User: How does this starting nanobody sit on its target, an HTH lysR-type domain-containing protein from unclassified Aureimonas?

Target, possibly a single domain: MTIELRHLRCALAAADHGSFRRAAGALGVRPSSVSRRIRDLEAMLDVKIFVRSSGGVQVTASGQGFRGGPGKPDQCLEWIAC

Starting design: QVQLAESGGGLVQPGGSLRLSCSASGGSGYIARMGWYRQAPGKQRELVASINLFFGDLTNYADSVKGRFTISRDNVEKRVYLEMNNLKPEDTAVYYCNAKVGFTNYWGQGTQVTVSS

Computed backbone of the complex, before any changes:
């Protein structure tokens, strides 16, 4: 398994909504799919992007760079495709 | 299959400096992390430094090299560097470039670094 666009979309939606449930609603998928895709993404990156709280999820300090938008996937593609 | 090419190893006196370089080519999928590991004779391979490519160059260092070694990347040349300063005899090892693509780790062939008078 490698990082795919669906993993990145889940992470961005979760950061925007502060909630895996609301991110799932926005993406049209089940909350369990969002949770699994984010867990897989964090494992592939060896970094925690989110931390759970009583009010939902919050982005970690390490994950703040991820909220910068869609340019990150393009840079990654250049590193492999090159 | 991702191929990793290392350069910059050699013989240096204590207190000296070396700069290792690693480039990645071939394969498919995103490279999530690149890094340097080292293995001295009779010892296990250990992490020296790593850089996450998704998070504005999030770096990690082994305690033994903090303040002396710096990992960095060049997106234009598609390279990762390890700048090694104030080298000590205990830094003598084969240094391996590593790249993580998904859950798979790829390794270079290694470059020898020898610190001795």
């Amino acid at each position: 398994m490698t990082i795919e666009l669906r993993h990145l979309r889940c992470a961005l939606a979760a950061a925007d909504h502060g909630s895996f449930r609301r991110a799932a609603g926005a993406l049209g998928v089940r909350p369990s799919s969002v949770s699994r895709r984010i867990r897989d993404l964090e494992a592939m990156l060896d970094v925690k992007i989110f931390v759970r709280s009583s009010g939902g999820v919050q982005v970690t300090a390490s994950g703040q760079g991820f909220r910068g938008g869609p340019g990150k996937p393009d840079q990654c593609l250049e590193w492999i495709a090159c | 299959q991702v191929q990793l090419a290392e350069s910059g190893g050699g013989l240096v006196q204590p207190g000296g400096s070396l700069r290792l370089s690693c480039s990645a080519s071939g394969g498919s999928g995103y490279i999530a992390r690149m890094g340097w590991y080292r293995q001295a004779p009779g010892k296990q391979r250990e992490l020296v430094a790593s850089i996450n490519l998704f998070f504005g160059d999030l770096t990690n260092y082994a305690d033994s090299v903090k303040g002396r070694f710096t990992i960095s990347r060049d997106n234009v040349e598609k390279r990762v560097y390890l700048e090694m300063n104030n080298l000590k005899p205990e830094d003598t090892a084969v240094y391996y470039c590593n790249a993580k693509v998904g859950f798979t780790n790829y390794w270079g062939q290694g470059t020898q670094v020898t610190v001795s008078s």

Reply: All structures and outcomes here are computed predictions, plausible but not verified by measurement. Numbering runs sequentially along each chain.

In CDR2, Phe54 rests on target Ile3, Leu45 and Cys76, and Phe55 on target Leu45, Val47, Ile49, Gly63 and Phe66. Binder Ile31, Met34, Leu53, Asn75, Lys78 and Val80 gather around target Trp79. Binder Arg33 and Lys100 form salt bridges with target Asp46.

User: What do p.Asn52Arg and p.Leu58Ile do in CDR2?

Reply: They give a predicted loss. Both original residues graze target Val47, and the new design cannot be placed reliably, so contacts do not explain the result.

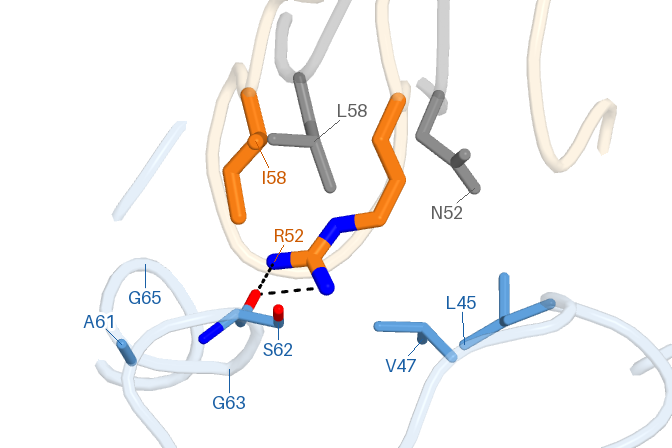
The swaps p.Asn52Arg and p.Leu58Ile, with old side chains gray, new ones orange, and target residues including Leu45, Val47 and Ser62 blue. Only one of the repeated predictions is pictured each time, with dashes for its possible hydrogen bonds; the text follows the consensus of the predictions, so the two can differ.

User: And p.Arg33Lys in CDR1 with p.Phe54Glu in CDR2?

Reply: Computed binding goes down. The new pose is uncertain, but glutamate would put a charge against oily target Ile3 and Leu45, and lysine may reach target Asp46 less well. Either could be responsible.

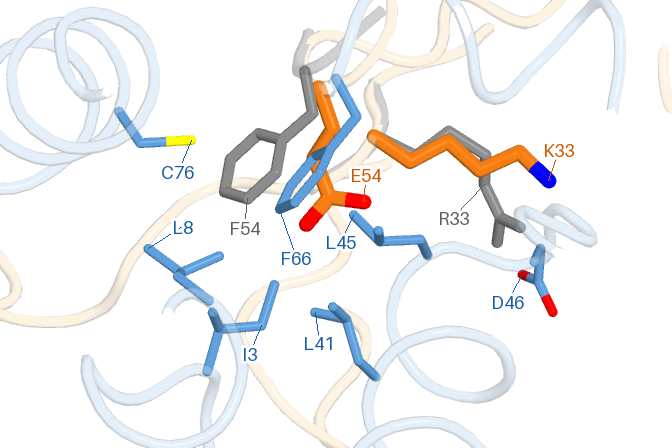
The swaps p.Arg33Lys and p.Phe54Glu, overlaid on the earlier pose near target Ile3, Leu45 and Asp46.

User: What about p.Lys100Phe in CDR3?

Reply: It is predicted to weaken binding. Lysine pairs with target Asp46 and hydrogen-bonds to the backbone of target Ala43. No dependable pose emerges, but phenylalanine's ring can do neither, a likely cause.

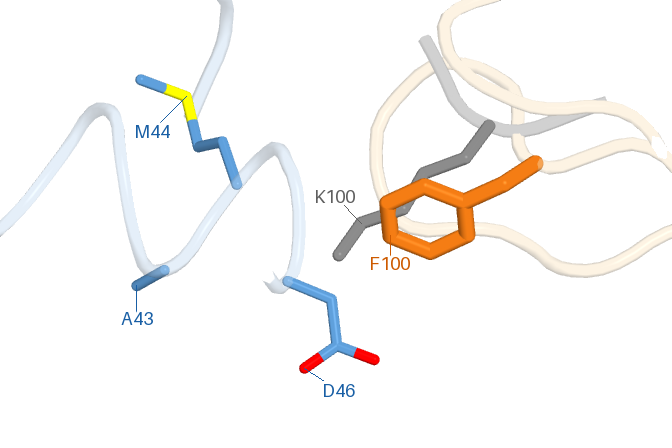
The swap p.Lys100Phe beside target Ala43, Met44 and Asp46.

User: How about p.Gly27Leu in CDR1 with p.Phe103Ile in CDR3?

Reply: This design is inferior by the score. Binder Gly27 has no lasting contact, while Phe103 lies on target Met1, Ala43 and Met44. Isoleucine may cover that surface less well, though its placement is unclear and the swaps are not separated.

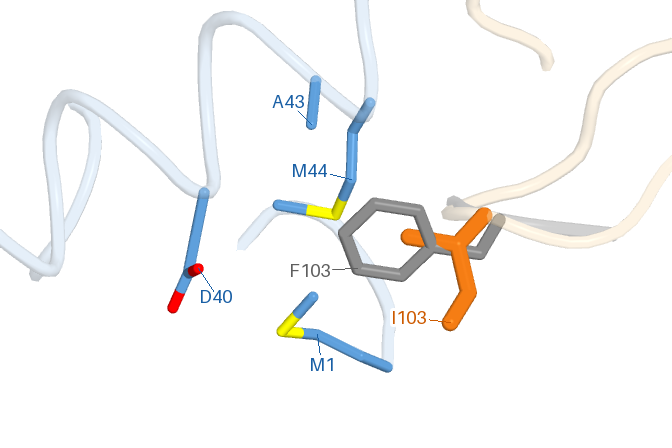
The swap p.Phe103Ile beside target Met1, Ala43 and Met44.

User: And p.Leu53Phe in CDR2 with p.Gly102Thr in CDR3?

Reply: The pair is predicted to be damaging. Binder Leu53 leans on target Trp79, and Gly102 skims target Met1, Thr2 and Met44. Either larger residue might crowd its site, but no trustworthy pose confirms this.

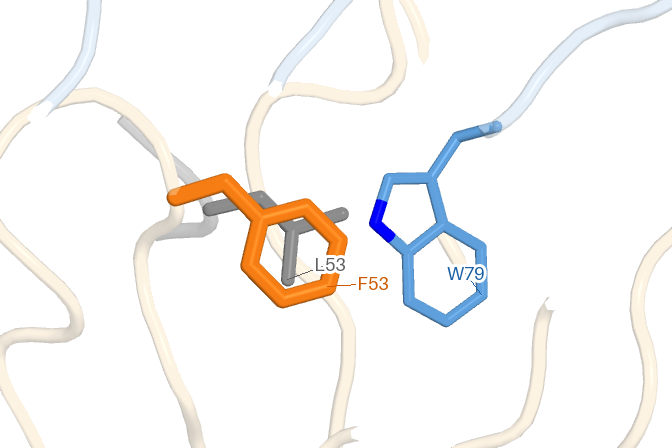
The swap p.Leu53Phe beside target Trp79.

User: What happens with p.Tyr30Leu in CDR1 and p.Lys100Leu?

Reply: The result is a predicted loss. Binder Tyr30 nestles against target Ile3, Leu77 and Ile80. The new contacts are unresolved, but the leucines remove both that ring and lysine's polar bonds, and either may matter.

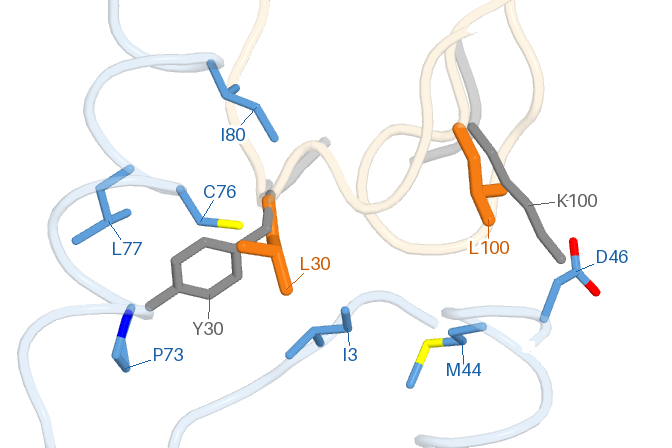
The swaps p.Tyr30Leu and p.Lys100Leu, overlaid on the earlier pose near target Ile3, Asp46 and Ile80.

User: What of p.Val101Leu with p.Gly102Phe in CDR3?

Reply: Computed binding goes down. Binder Val101, like Gly102, only brushes target Thr2. The loop may lack room for added bulk, although the model settles on no clear arrangement.

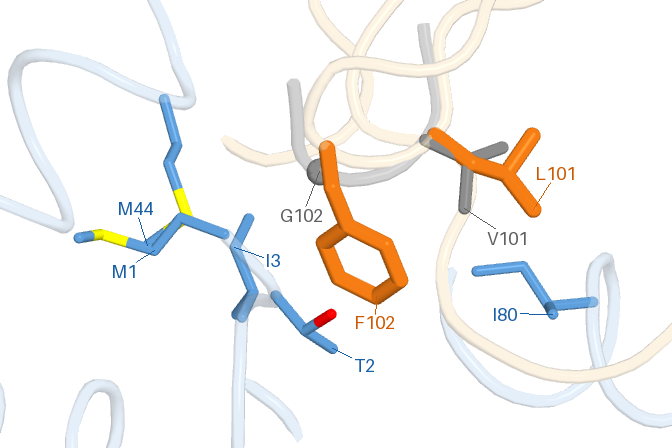
The swaps p.Val101Leu and p.Gly102Phe near target Met1, Thr2 and Met44.

User: And p.Gly102Gln alone?

Reply: It is inferior by the score. Glutamine cannot be located with confidence, but this isolated swap suggests that glycine matters more than its faint contacts imply.

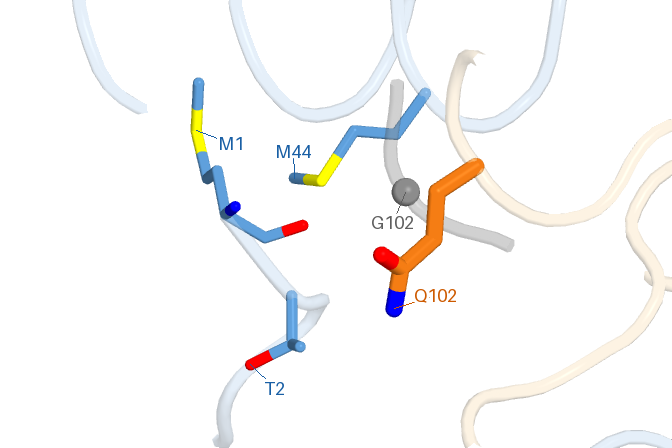
The swap p.Gly102Gln near target Met1, Thr2 and Met44.

User: How does p.Gly26Ala in CDR1 fare with p.Phe103Ser?

Reply: Together they are predicted to weaken binding. Binder Gly26 hardly reaches target Cys82. Small, polar serine would probably replace the ring poorly against target Ala43 and Met44, but the pose is doubtful and alanine may contribute.

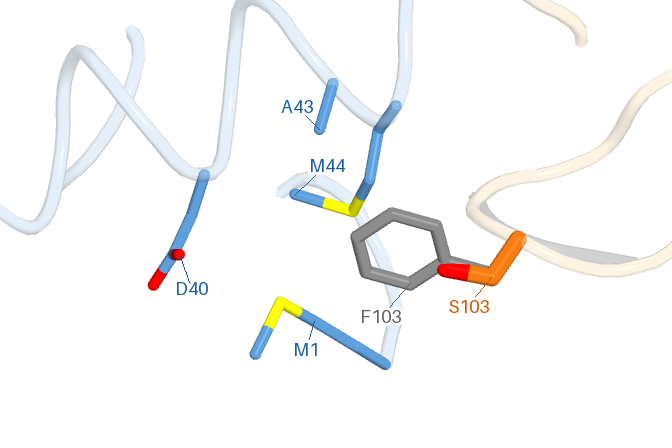
The swap p.Phe103Ser beside target Met1, Ala43 and Met44.

User: What does p.Gly102Ala do?

Reply: It is predicted to be damaging, so the starting design remains the current lead. Even a methyl group is disfavored. Without a reliable pose, tight space near target Met44 and a backbone bend that needs glycine are both possible reasons.

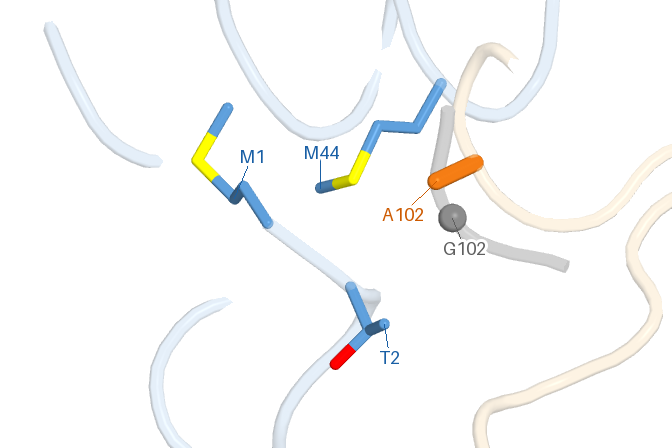
The swap p.Gly102Ala near target Met1, Thr2 and Met44.

User: And p.Asn52His with p.Lys100Arg?

Reply: Computed binding goes up, and this becomes the current lead. Where asparagine only grazes target Leu45, histidine presses against it and hydrogen-bonds to its backbone. Arginine trades lysine's bonds to target Ala43 and Asp46 for a hydrogen bond to the backbone of target Met44. Both residues can donate hydrogen bonds, which may suit exposed carbonyls at this helix end, but neither earns separate credit.

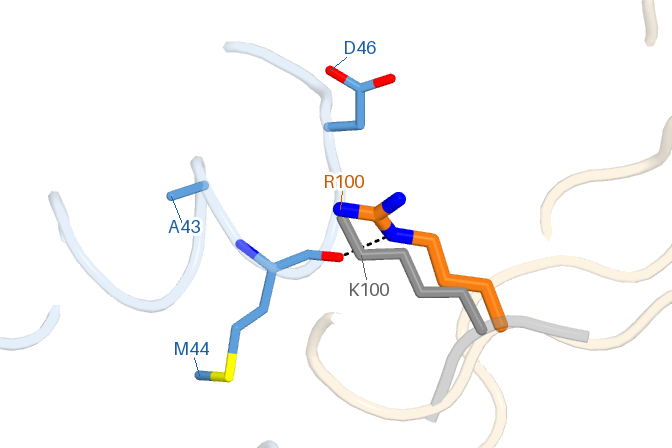
The swap p.Lys100Arg beside target Ala43, Met44 and Asp46.

User: What about p.Phe54Leu with p.Gly102Gln?

Reply: That brings a large predicted loss. In the current lead, Phe54 sits among target Ile3, Leu8, Leu45, Phe66 and Cys76. Leucine may underfill this hydrophobic site, but the new geometry is uncertain, and the glutamine is already unfavorable alone in the starting design.

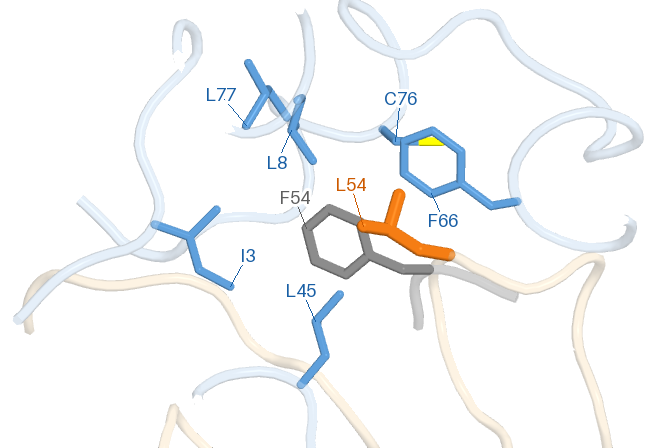
The swap p.Phe54Leu among target Ile3, Leu8, Leu45 and Phe66.

User: And p.Gly102Phe with p.Phe103Tyr?

Reply: This design is far inferior by the score. It gives up the glycine and adds a hydroxyl to the ring lying on target Ala43 and Met44. No firm placement emerges, and tyrosine's share of the loss is unknown.

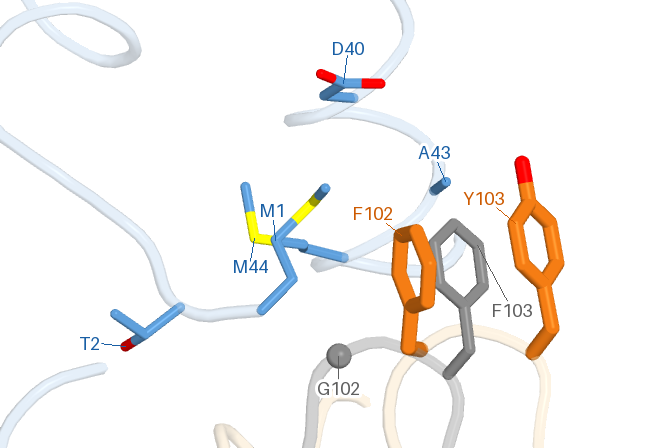
The swaps p.Gly102Phe and p.Phe103Tyr near target Thr2, Ala43 and Met44.

User: How does p.Gly29Phe in CDR1 fare?

Reply: It yields a predicted gain and joins the current lead. Glycine only skims target Thr2, Ile80 and Cys82, whereas phenylalanine rests on target Ala81, and their backbones hydrogen-bond. The added surface plausibly helps, but other contacts shift too. Binder Gly56 gains a backbone hydrogen bond with target Gly65, binder Lys78 moves from target Trp79 to Glu78, and binder His52 loses its hold on target Leu45.

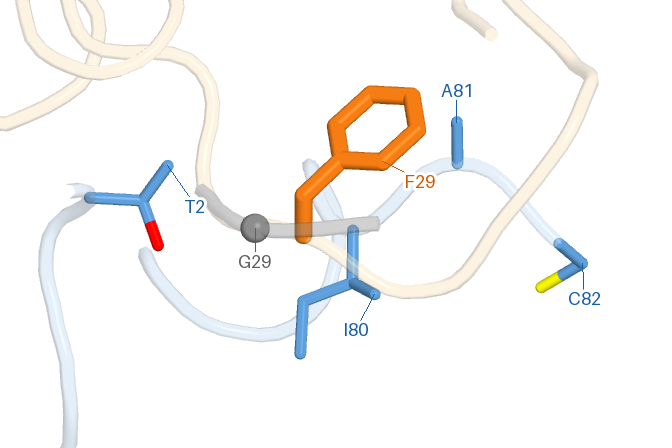
The swap p.Gly29Phe near target Thr2, Ile80, Ala81 and Cys82.

User: What do p.His52Arg and p.Arg100Lys do?

Reply: They are predicted to weaken binding sharply. In the current lead, His52 lies against target Val47, and Arg100 hydrogen-bonds to the backbones of target Ala43 and Met44. Lysine may span those less well, and arginine may fit poorly at position 52, but no credible pose distinguishes these explanations.

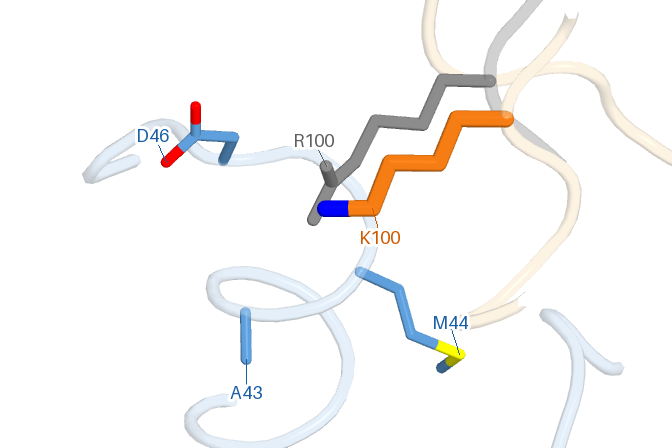
The swap p.Arg100Lys beside target Ala43, Met44 and Asp46.

User: And p.Gly26Ala in CDR1 with p.Gly56Leu in CDR2?

Reply: The pair is predicted to be advantageous, and both enter the current lead. Alanine has no steady target contact, and leucine keeps glycine's backbone bond with target Gly65, so local contacts do not explain the gain. It may be indirect: binder Phe29 now meets target Thr2, binder Phe54 reaches target Ile80, and framework Arg73 forms a salt bridge with target Glu78, which binder Lys78 no longer rests against.

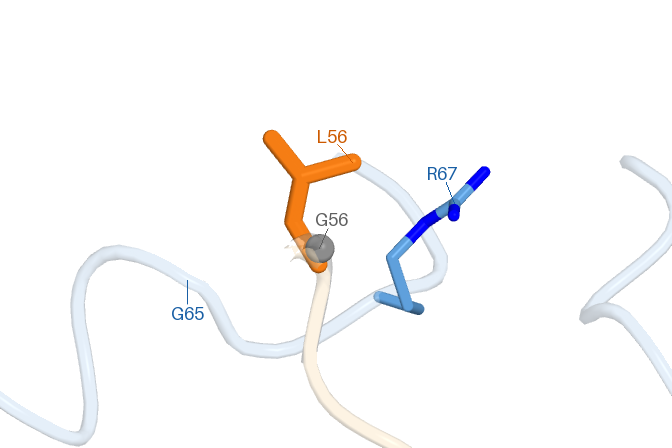
The swap p.Gly56Leu beside target Gly65 and Arg67.

User: What about p.Phe55Trp in CDR2?

Reply: Computed binding goes down steeply. Phenylalanine fits among target Leu45, Val47, Ile49, Ser62, Gly65 and Phe66. Tryptophan's double ring is probably too large for that site, though its position cannot be pinned down.

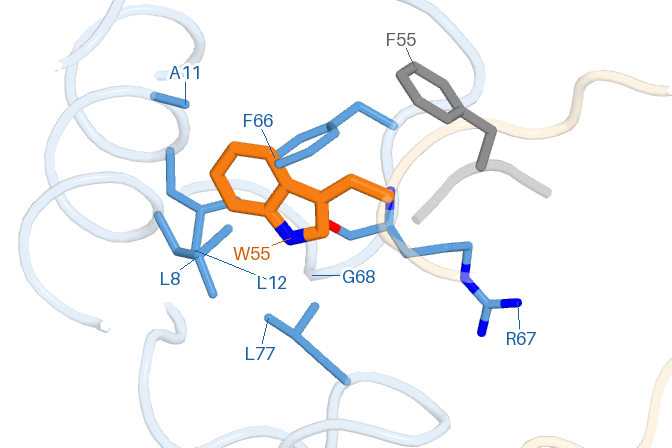
The swap p.Phe55Trp, overlaid on the earlier pose near target Leu8, Leu12 and Phe66.

User: Which design is best overall?

Reply: The current lead, carrying p.Gly26Ala, p.Gly29Phe, p.Asn52His, p.Gly56Leu and p.Lys100Arg. It is far superior to the start by the score, and its interface is confidently predicted.

Final design: QVQLAESGGGLVQPGGSLRLSCSASAGSFYIARMGWYRQAPGKQRELVASIHLFFLDLTNYADSVKGRFTISRDNVEKRVYLEMNNLKPEDTAVYYCNARVGFTNYWGQGTQVTVSS

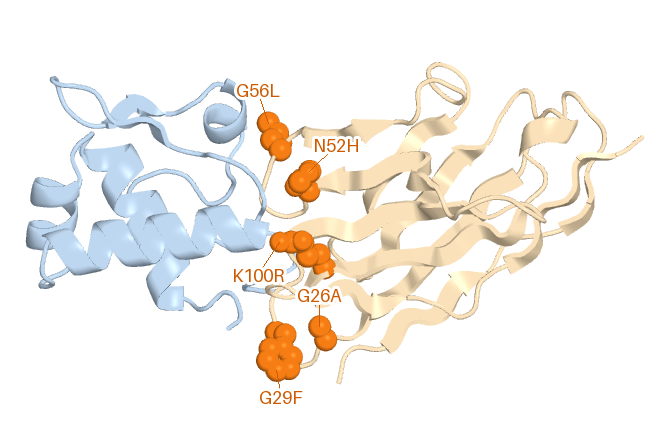
The whole final complex, with the target pale blue, the binder pale orange and side chains that differ from the start as orange spheres.

User: What does this target want from a binder?

Reply: The predictions favor a hydrophobic center, with binder Phe54 and Phe55 against target Leu45 and Phe66, and binder Ile31, Met34, Leu53 and Val80 around target Trp79. Binder rings flank it: Phe29 on target Thr2, Tyr30 on target Ile3 and Ile80, His52 on target Val47, and Phe103 on target Ala43 and Met44. Of the retained swaps, only p.Gly29Phe shows its benefit in isolation.

For polar contacts, they favor a hydrogen-bond donor at binder position 100, here arginine, facing the backbone of target Ala43 and Met44. Binder Arg33 and Arg73 complement target Asp46 and Glu78.

They argue against replacing binder Gly102, enlarging Phe55 to tryptophan, or making position 100 hydrophobic. Less certainly, since the evidence comes from paired swaps, they also disfavor arginine at binder position 52 and giving up phenylalanine at 54 or 103.